The starting design is a 119-residue nanobody (VHH) set against a histidine phosphatase family protein from Rhodospirillales.

Target sequence: MLTATEFYFLRHGETDWNLQGRAQGQTDVPLNDRGRAQARAAQSLTKHLPITRICSSPLSRALETAEILQEALGCSLEVIEELRECSWGVCEGGSKGDWFQDWKSSLSNPVGAEPYEAFLKRALQGLNKALTYPGPVLIVAHGGVYWSVQKHAALGAEFDLPNTVPVRHEPPREGFPWWQASELDGYPRECNGIEQ

Starting sequence: QVQLVESGGGLVQAGGSLRLSCAASGIISRINARGWYRQAPGKERELVAGILVKGDSPYYADSVKGRFTISRDNAKNTVYLQMNSLKPEDTAVYYCAAIQNRLNLKFYWGQGTQVTVSS

Computed backbone of the complex, before any changes:
């Protein structure tokens, strides 16, 4: 069960393998130049939030993103091993073809990969470890780790998390017994300048 | 947009039962929860029962636990409220709701159906 406290989540900046459509998993692919620029732009979105701790995956694409955000936030950064992306074993470095859909449906498991449900459980352990710190915490991690948030907060699986857009998560509360997630970007979600 | 149509309200004696239905239509892909709210005269609208579109843990207000049951039929995009052991305090207009709980929080409401419980 996901710890019922307010937190922020941010997917690491772009890597060349994101651009190439290659499965990264636990391969330590670094940010590309655009990914670093994305992280610097995200400073303006995050520096005004009441974030008191950053918790990051140890993979360099997430850790460097977190370190860039830390420059503007000025709070402590913790590394949490369980926040690593899923291992996809022998399929890392290749495209996300038919094997990926079979894996996500638990129909097959590439050699050396974490089974999908086991990964979601391990990611939940990392999320809950992050949420033991006094918050609100900013969690910097991966698309797959966010699937565990989506599952355990019942946010649905149809939402693709963009790189470096912070997402605020509010727990169940009096009068609203569900989680609520809000994307925090510098552009209006509604087109043509309509204010929220 | 999302349209909601309630049915099943009416007049019933204390101790009786009613079953409310709420059919949803329109663009429902972003709806993550469905609920029944009620509003008595001079009071604020309150959540009575809620259910996730995907998942099995319904919510009930303390005042209705053990008497009301929410259920869903996702193939028909319909939620139901079975109300048993009705009390005069349950008298209210009952509204079904569809809730988008991510991106921009949004509530969609039905027109409401009157439930009147006589002593």
């Amino acid at each position: 069960m996901l710890t019922a406290t307010e937190f922020y989540f941010l997917r690491h900046g772009e890597t060349d393998w994101n651009l190439q459509g290659r499965a990264q998993g636990q391969t330590d692919v670094p940010l590309n130049d655009r990914g670093r620029a994305q992280a610097r732009a995200a400073q303006s979105l995050t520096k005004h939030l009441p974030i008191t701790r950053i918790c990051s995956s140890p993979l360099s694409r997430a850790l460097e993103t977190a370190e860039i955000l830390q420059e503007a936030l000025g709070c402590s950064l913790e590394v949490i091993e369980e926040l690593r992306e899923c291992s996809w074993g022998v399929c890392e470095g290749g495209s996300k073809g038919d094997w990926f859909q079979d894996w996500k449906s638990s129909l097959s498991n590439p050699v050396g990969a974490e089974p999908y449900e086991a990964f979601l459980k391990r990611a939940l352990q990392g999320l809950n470890k992050a949420l033991t710190y006094p918050g609100p915490v900013l969690i910097v991690a991966h698309g797959g780790v966010y699937w565990s948030v989506q599952k355990h907060a019942a946010l649905g699986a149809e939402f693709d998390l963009p790189n470096t857009v912070p997402v605020r998560h509010e727990p169940p509360r009096e009068g609203f017994p569900w989680w609520q997630a809000s994307e925090l970007d510098g552009y209006p979600r509604e087109c043509n300048g309509i204010e929220q | 947009q999302v349209q909601l149509v309630e049915s099943g309200g009416g007049l019933v004696q204390a101790g009786g039962s009613l079953r409310l239905s709420c059919a949803a239509s329109g663009i429902i892909s972003r709806i993550n929860a469905r609920g029944w709210y009620r509003q008595a005269p001079g009071k604020e609208r309150e959540l009575v029962a809620g259910i996730l579109v995907k998942g099995d843990s319904p919510y009930y207000a303390d005042s209705v636990k053990g008497r009301f049951t929410i259920s869903r039929d996702n193939a028909k995009n319909t939620v139901y409220l079975q109300m048993n052991s009705l009390k005069p305090e349950d008298t209210a207009v009952y509204y079904c709701a569809a809730i988008q709980n991510r991106l921009n929080l949004k509530f969609y409401w039905g027109q409401g159906t009157q439930v009147t419980v006589s002593s």

All structures and binding effects here are computed, and none is measured. Numbering is sequential along each chain rather than by an antibody scheme, so residues numbered above 119 belong to the target.

The binder gathers around a hydrophobic target loop, F176, P177 and W178, using A33 in CDR1, L47 in the framework, L52 and Y59 in CDR2, and much of CDR3. CDR3 also reaches target F159 and hydrogen-bonds to the backbone of A181, in a strand. In CDR1, N32 bonds to the backbone of target L155. Each candidate is compared with the reference, the best design so far.

Problem: What does L52W/N101F/N104Y, spanning CDR2 and CDR3, do?

Solution: Predicted binding is greatly reduced, and no reliable pose emerges. Three bulky aromatics may be more than the interface can accommodate, particularly where L52 lay against target A154 and W178, but no single mutation can be blamed.

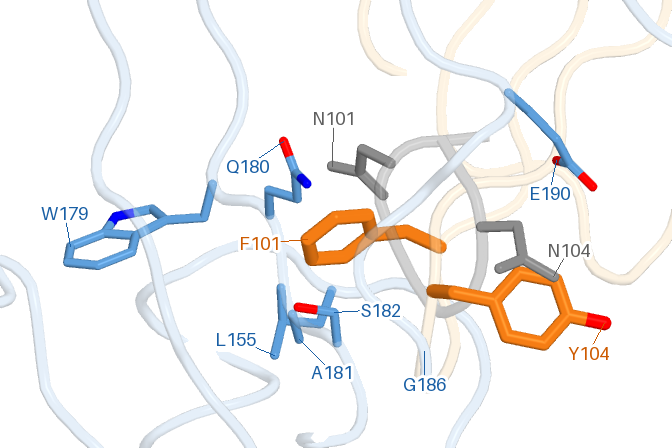
N101F/N104Y near target L155, W179 and A181, with old side chains gray, new ones orange and target residues blue. The close-ups each come from a single predicted structure, whose polar contacts are dashed; a bond that most other predictions lack is treated as absent in the text.

Problem: How does R102F/L103V in CDR3 fare?

Solution: This candidate is predicted to bind more tightly and becomes the reference. The pose shifts. Where R102 lay against target F159, F102 meets L155, F176 and W178, while V103 touches L155, F159 and A181. Binder N104 gains hydrogen bonds to the target strand. Replacing a charge with an aromatic ring plausibly suits this nonpolar surface, though the two mutations are not separated.

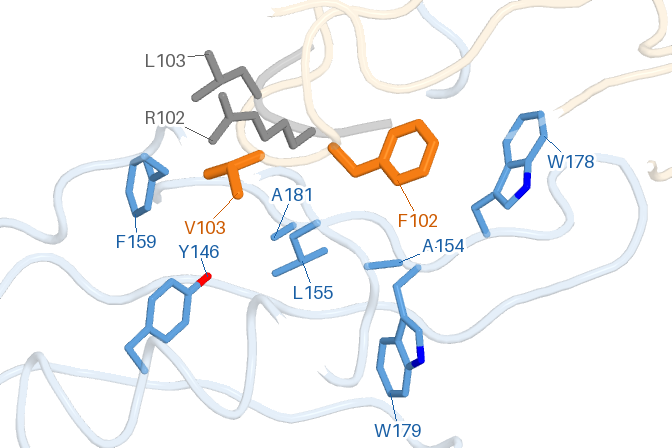
R102F/L103V with target L155, F159, W178 and A181.

Problem: What follows from N101M in CDR3?

Solution: Predicted binding is improved, and the mutation is kept. In the reference, N101 only grazes target L155 and G156. Methionine lies against F176 and W178 and makes a backbone hydrogen bond with A181. The pose shifts again, bringing binder F102 to target Y146. A flexible nonpolar chain seems a better partner for these aromatics than an amide.

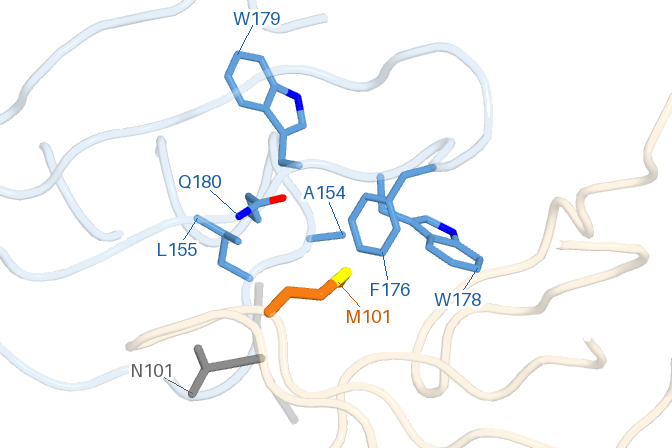
N101M near target F176 and W178, with the old binder laid onto the new pose.

Problem: What happens with D56G/M101I/V103L, across CDR2 and CDR3?

Solution: The candidate is expected to be a much weaker binder. Position 56 has no stable contact either way. I101 keeps target F176 but lacks methionine's contact with W178, binder F102 loses V167 and E183, and N104 loses its bond to A181. CDR3 appears less well seated, but this comparison cannot say which mutation is responsible.

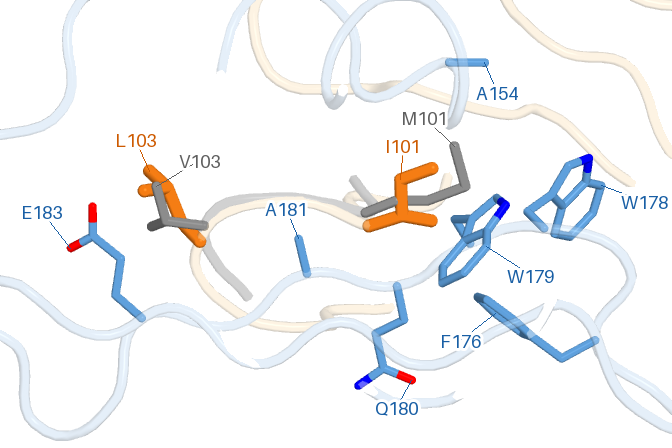
M101I/V103L with target F176, W178, A181 and E183.

Problem: What does V103L do alone?

Solution: It greatly reduces predicted binding. Leucine still touches target E183, but its backbone bond moves from E183 to A181, and neighbouring F102 loses L155, V167 and E183. The longer side chain probably unsettles the loop, which could by itself account for the previous result.

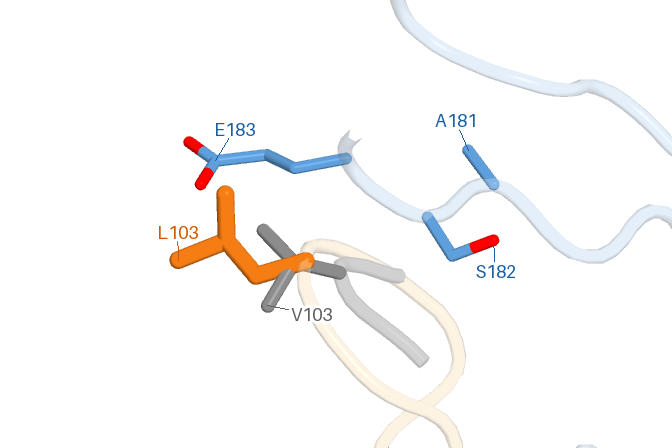
V103L beside target A181, S182 and E183.

Problem: How does G55N in CDR2 compare?

Solution: It is predicted to bind more weakly. Neither residue makes a lasting target contact. Binder N104 loses its bond to target A181, but the local contacts do not explain the result.

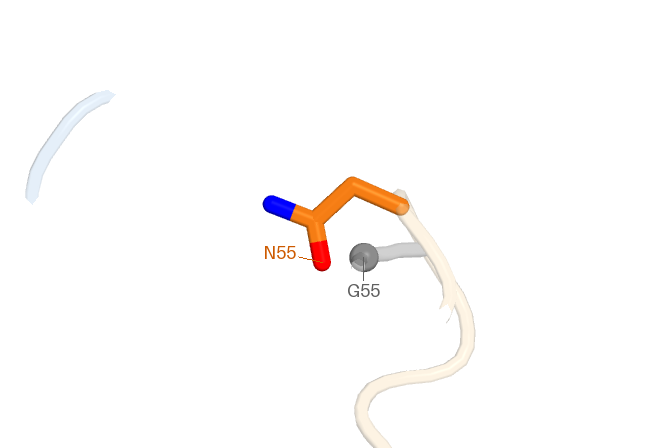
G55N, with no target residue close enough to be drawn.

Problem: What comes of N32T/Y59G/F107D, one mutation in each CDR?

Solution: Predicted binding is sharply reduced, and the binder cannot be placed with confidence. In the reference, N32 bonds to target L155, Y59 rests on P177, and F107 meets F176 and E195. Removing two rings and putting an acid near E195 may both hurt, although their separate costs are unknown.

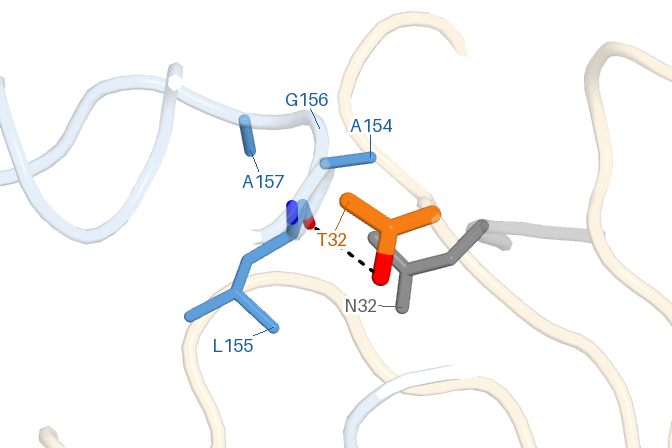
N32T near target A154, L155 and G156.

Problem: What is the effect of V103N in CDR3?

Solution: This candidate is predicted to bind far more weakly. As with leucine, the backbone bond switches from target E183 to A181, and binder F102 loses V167 and E183. Since polar and nonpolar replacements behave alike, valine's compact, beta-branched shape may be what matters, perhaps by favoring an extended backbone beside the target strand.

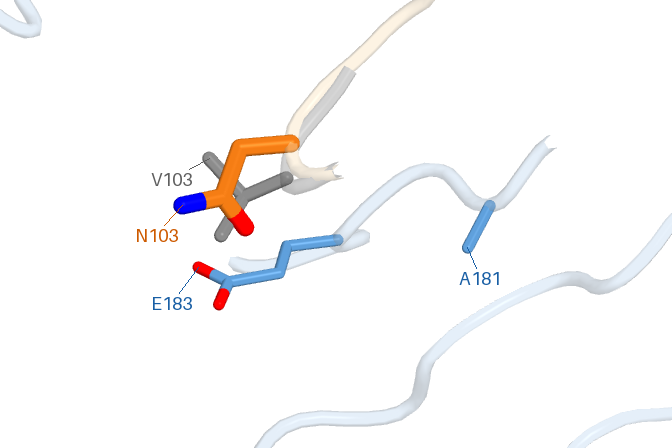
V103N beside target A181 and E183.

Problem: How does L52S in CDR2 turn out?

Solution: A much weaker binder is expected. Leucine touches both target A154 and W178, whereas serine only brushes W178, and the bond from binder N104 to A181 disappears. A small polar group probably leaves this hydrophobic patch poorly covered.

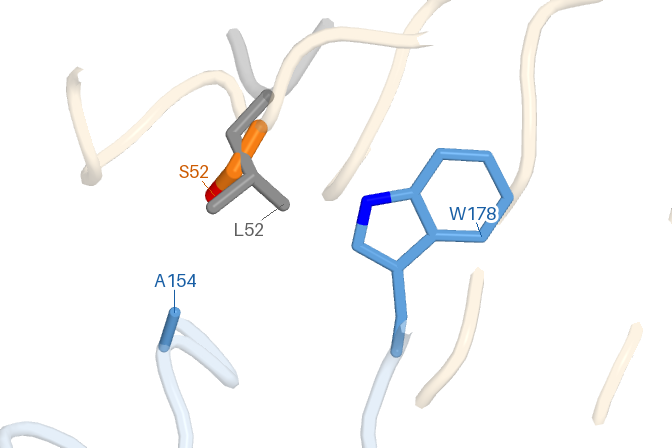
L52S with target A154 and W178.

Problem: What does F102L in CDR3 change?

Solution: Predicted binding is greatly reduced. Phenylalanine reaches target Y146, L155, F159, V167, A181 and E183, while leucine retains only L155 and F159. Binder L52, V103 and N104 also lose contacts. Hydrophobicity alone seems insufficient without the reach of the ring.

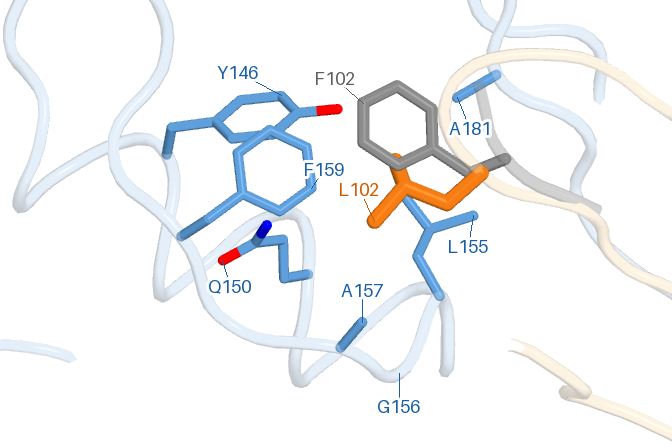
F102L among target Y146, L155, F159 and A181.

Problem: How does L105V in CDR3 fare?

Solution: It is predicted to bind much more weakly. Both residues touch target F176 and Q180, so the contacts do not explain the loss. The shorter valine may simply fit less closely.

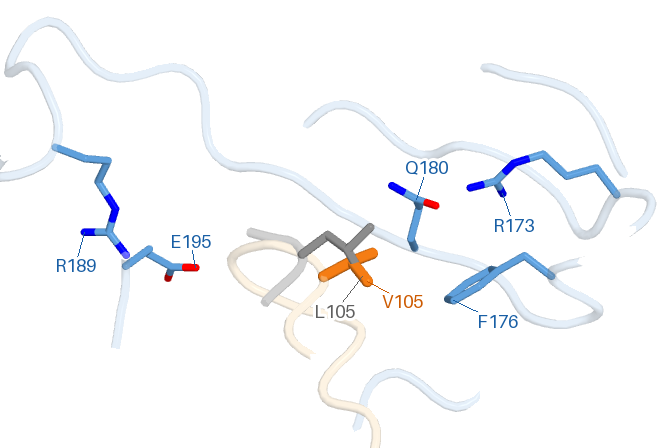
L105V near target F176 and Q180.

Problem: What follows from N104D/F107W in CDR3?

Solution: The pair is expected to give a far weaker binder. D104 loses the backbone bond to target A181 and scarcely meets it, while W107 keeps F176 but loses E195. The new charge, the larger ring or both could be at fault.

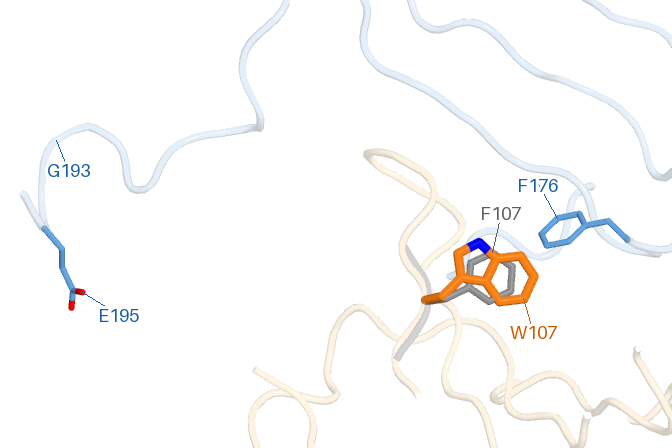
F107W with target F176, G193 and E195.

Problem: What happens with A33V/K54V/M101I, one mutation in each CDR?

Solution: Predicted binding is improved, and all three mutations enter the reference. V33 touches target W178 as alanine did, and position 54 still has no stable contact. I101 keeps F176 and the A181 backbone bond, trading W178 for L155, W179 and Q180. Binder I99 loses W178 and F102 loses E183. The broader packing of I101 may help, but its share is not isolated. Its earlier appearance alongside V103L shows why a mutation should not be dismissed on one combination.

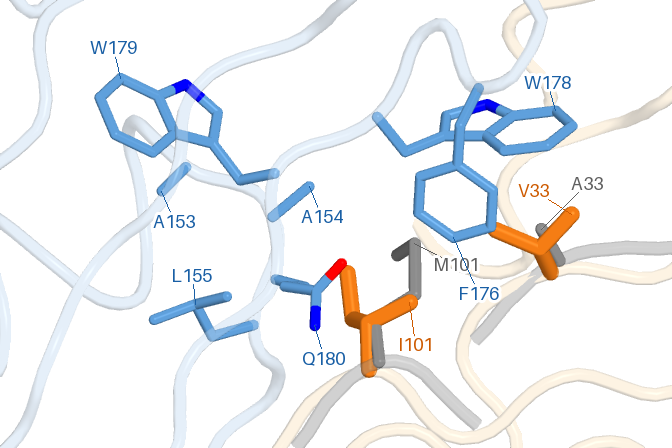
A33V/M101I with target L155, F176, W178, W179 and Q180.

Problem: What comes of I99L/I101M/F102W in CDR3?

Solution: This candidate is predicted to bind far more weakly. L99 and M101 both reach target W178, and W102 hydrogen-bonds to Y146. However, W102 loses L155 and V167, and binder N104 loses its bond to A181. Tryptophan may be too large for this site, though the other mutations could contribute.

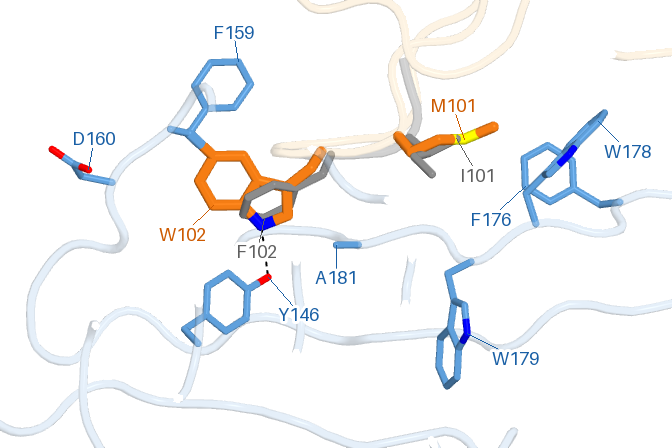
I101M/F102W with target Y146, F159, F176 and W178.

Problem: What is the effect of F102Y in CDR3?

Solution: Predicted binding is essentially unchanged, and the reference keeps F102. Tyrosine retains target L155 and A181 and adds a hydrogen bond to E183, but gives up Y146, F159 and V167. The polar gain may roughly offset the lost packing.

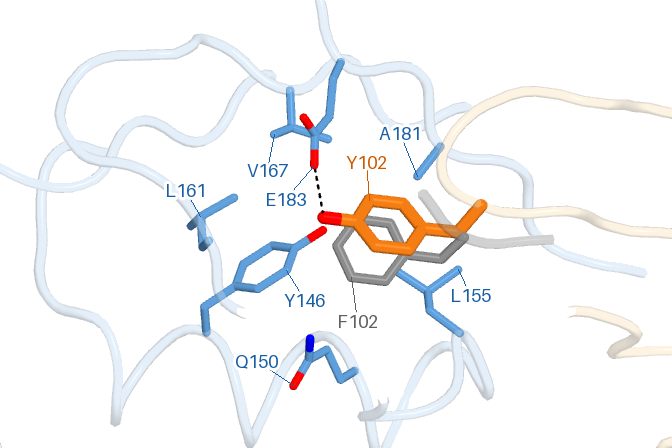
F102Y among target Y146, L155, V167, A181 and E183.

The best design overall carries A33V/K54V/N101I/R102F/L103V. It is predicted to bind much more tightly than the start, with a confidently modelled interface.

Final sequence: QVQLVESGGGLVQAGGSLRLSCAASGIISRINVRGWYRQAPGKERELVAGILVVGDSPYYADSVKGRFTISRDNAKNTVYLQMNSLKPEDTAVYYCAAIQIFVNLKFYWGQGTQVTVSS

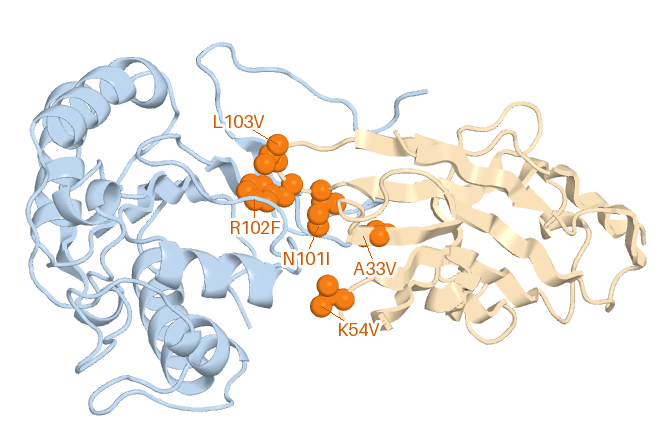
The final complex, with the target pale blue, the binder pale orange and side chains that differ from the start as orange spheres.

The predictions favor a binder whose CDR3 pairs its backbone with target A181 and E183 while covering the nearby hydrophobic surface. Position 101 suits a nonpolar chain against target F176, either methionine or, in the best combination, isoleucine. Position 102 suits phenylalanine among Y146, L155, F159 and V167, with tyrosine about equal. Valine is preferred at 103 and leucine at 105, and N104 supplies a backbone bond that many of the candidates with reduced predicted binding lose.

Around this core, the favored design keeps L52, V33 and L47 on target W178, Y59 on P177, I99 and F107 on F176, and N32 bonded to L155. Glycine is preferred to asparagine at 55 despite making no stable contact. The predictions argue against leucine at 102, leucine or asparagine at 103, valine at 105 and serine at 52. They also disfavor the combinations tried that introduce tryptophan or remove the rings at 59 and 107. Nonpolar character appears to help only when the side chain's shape fits its position.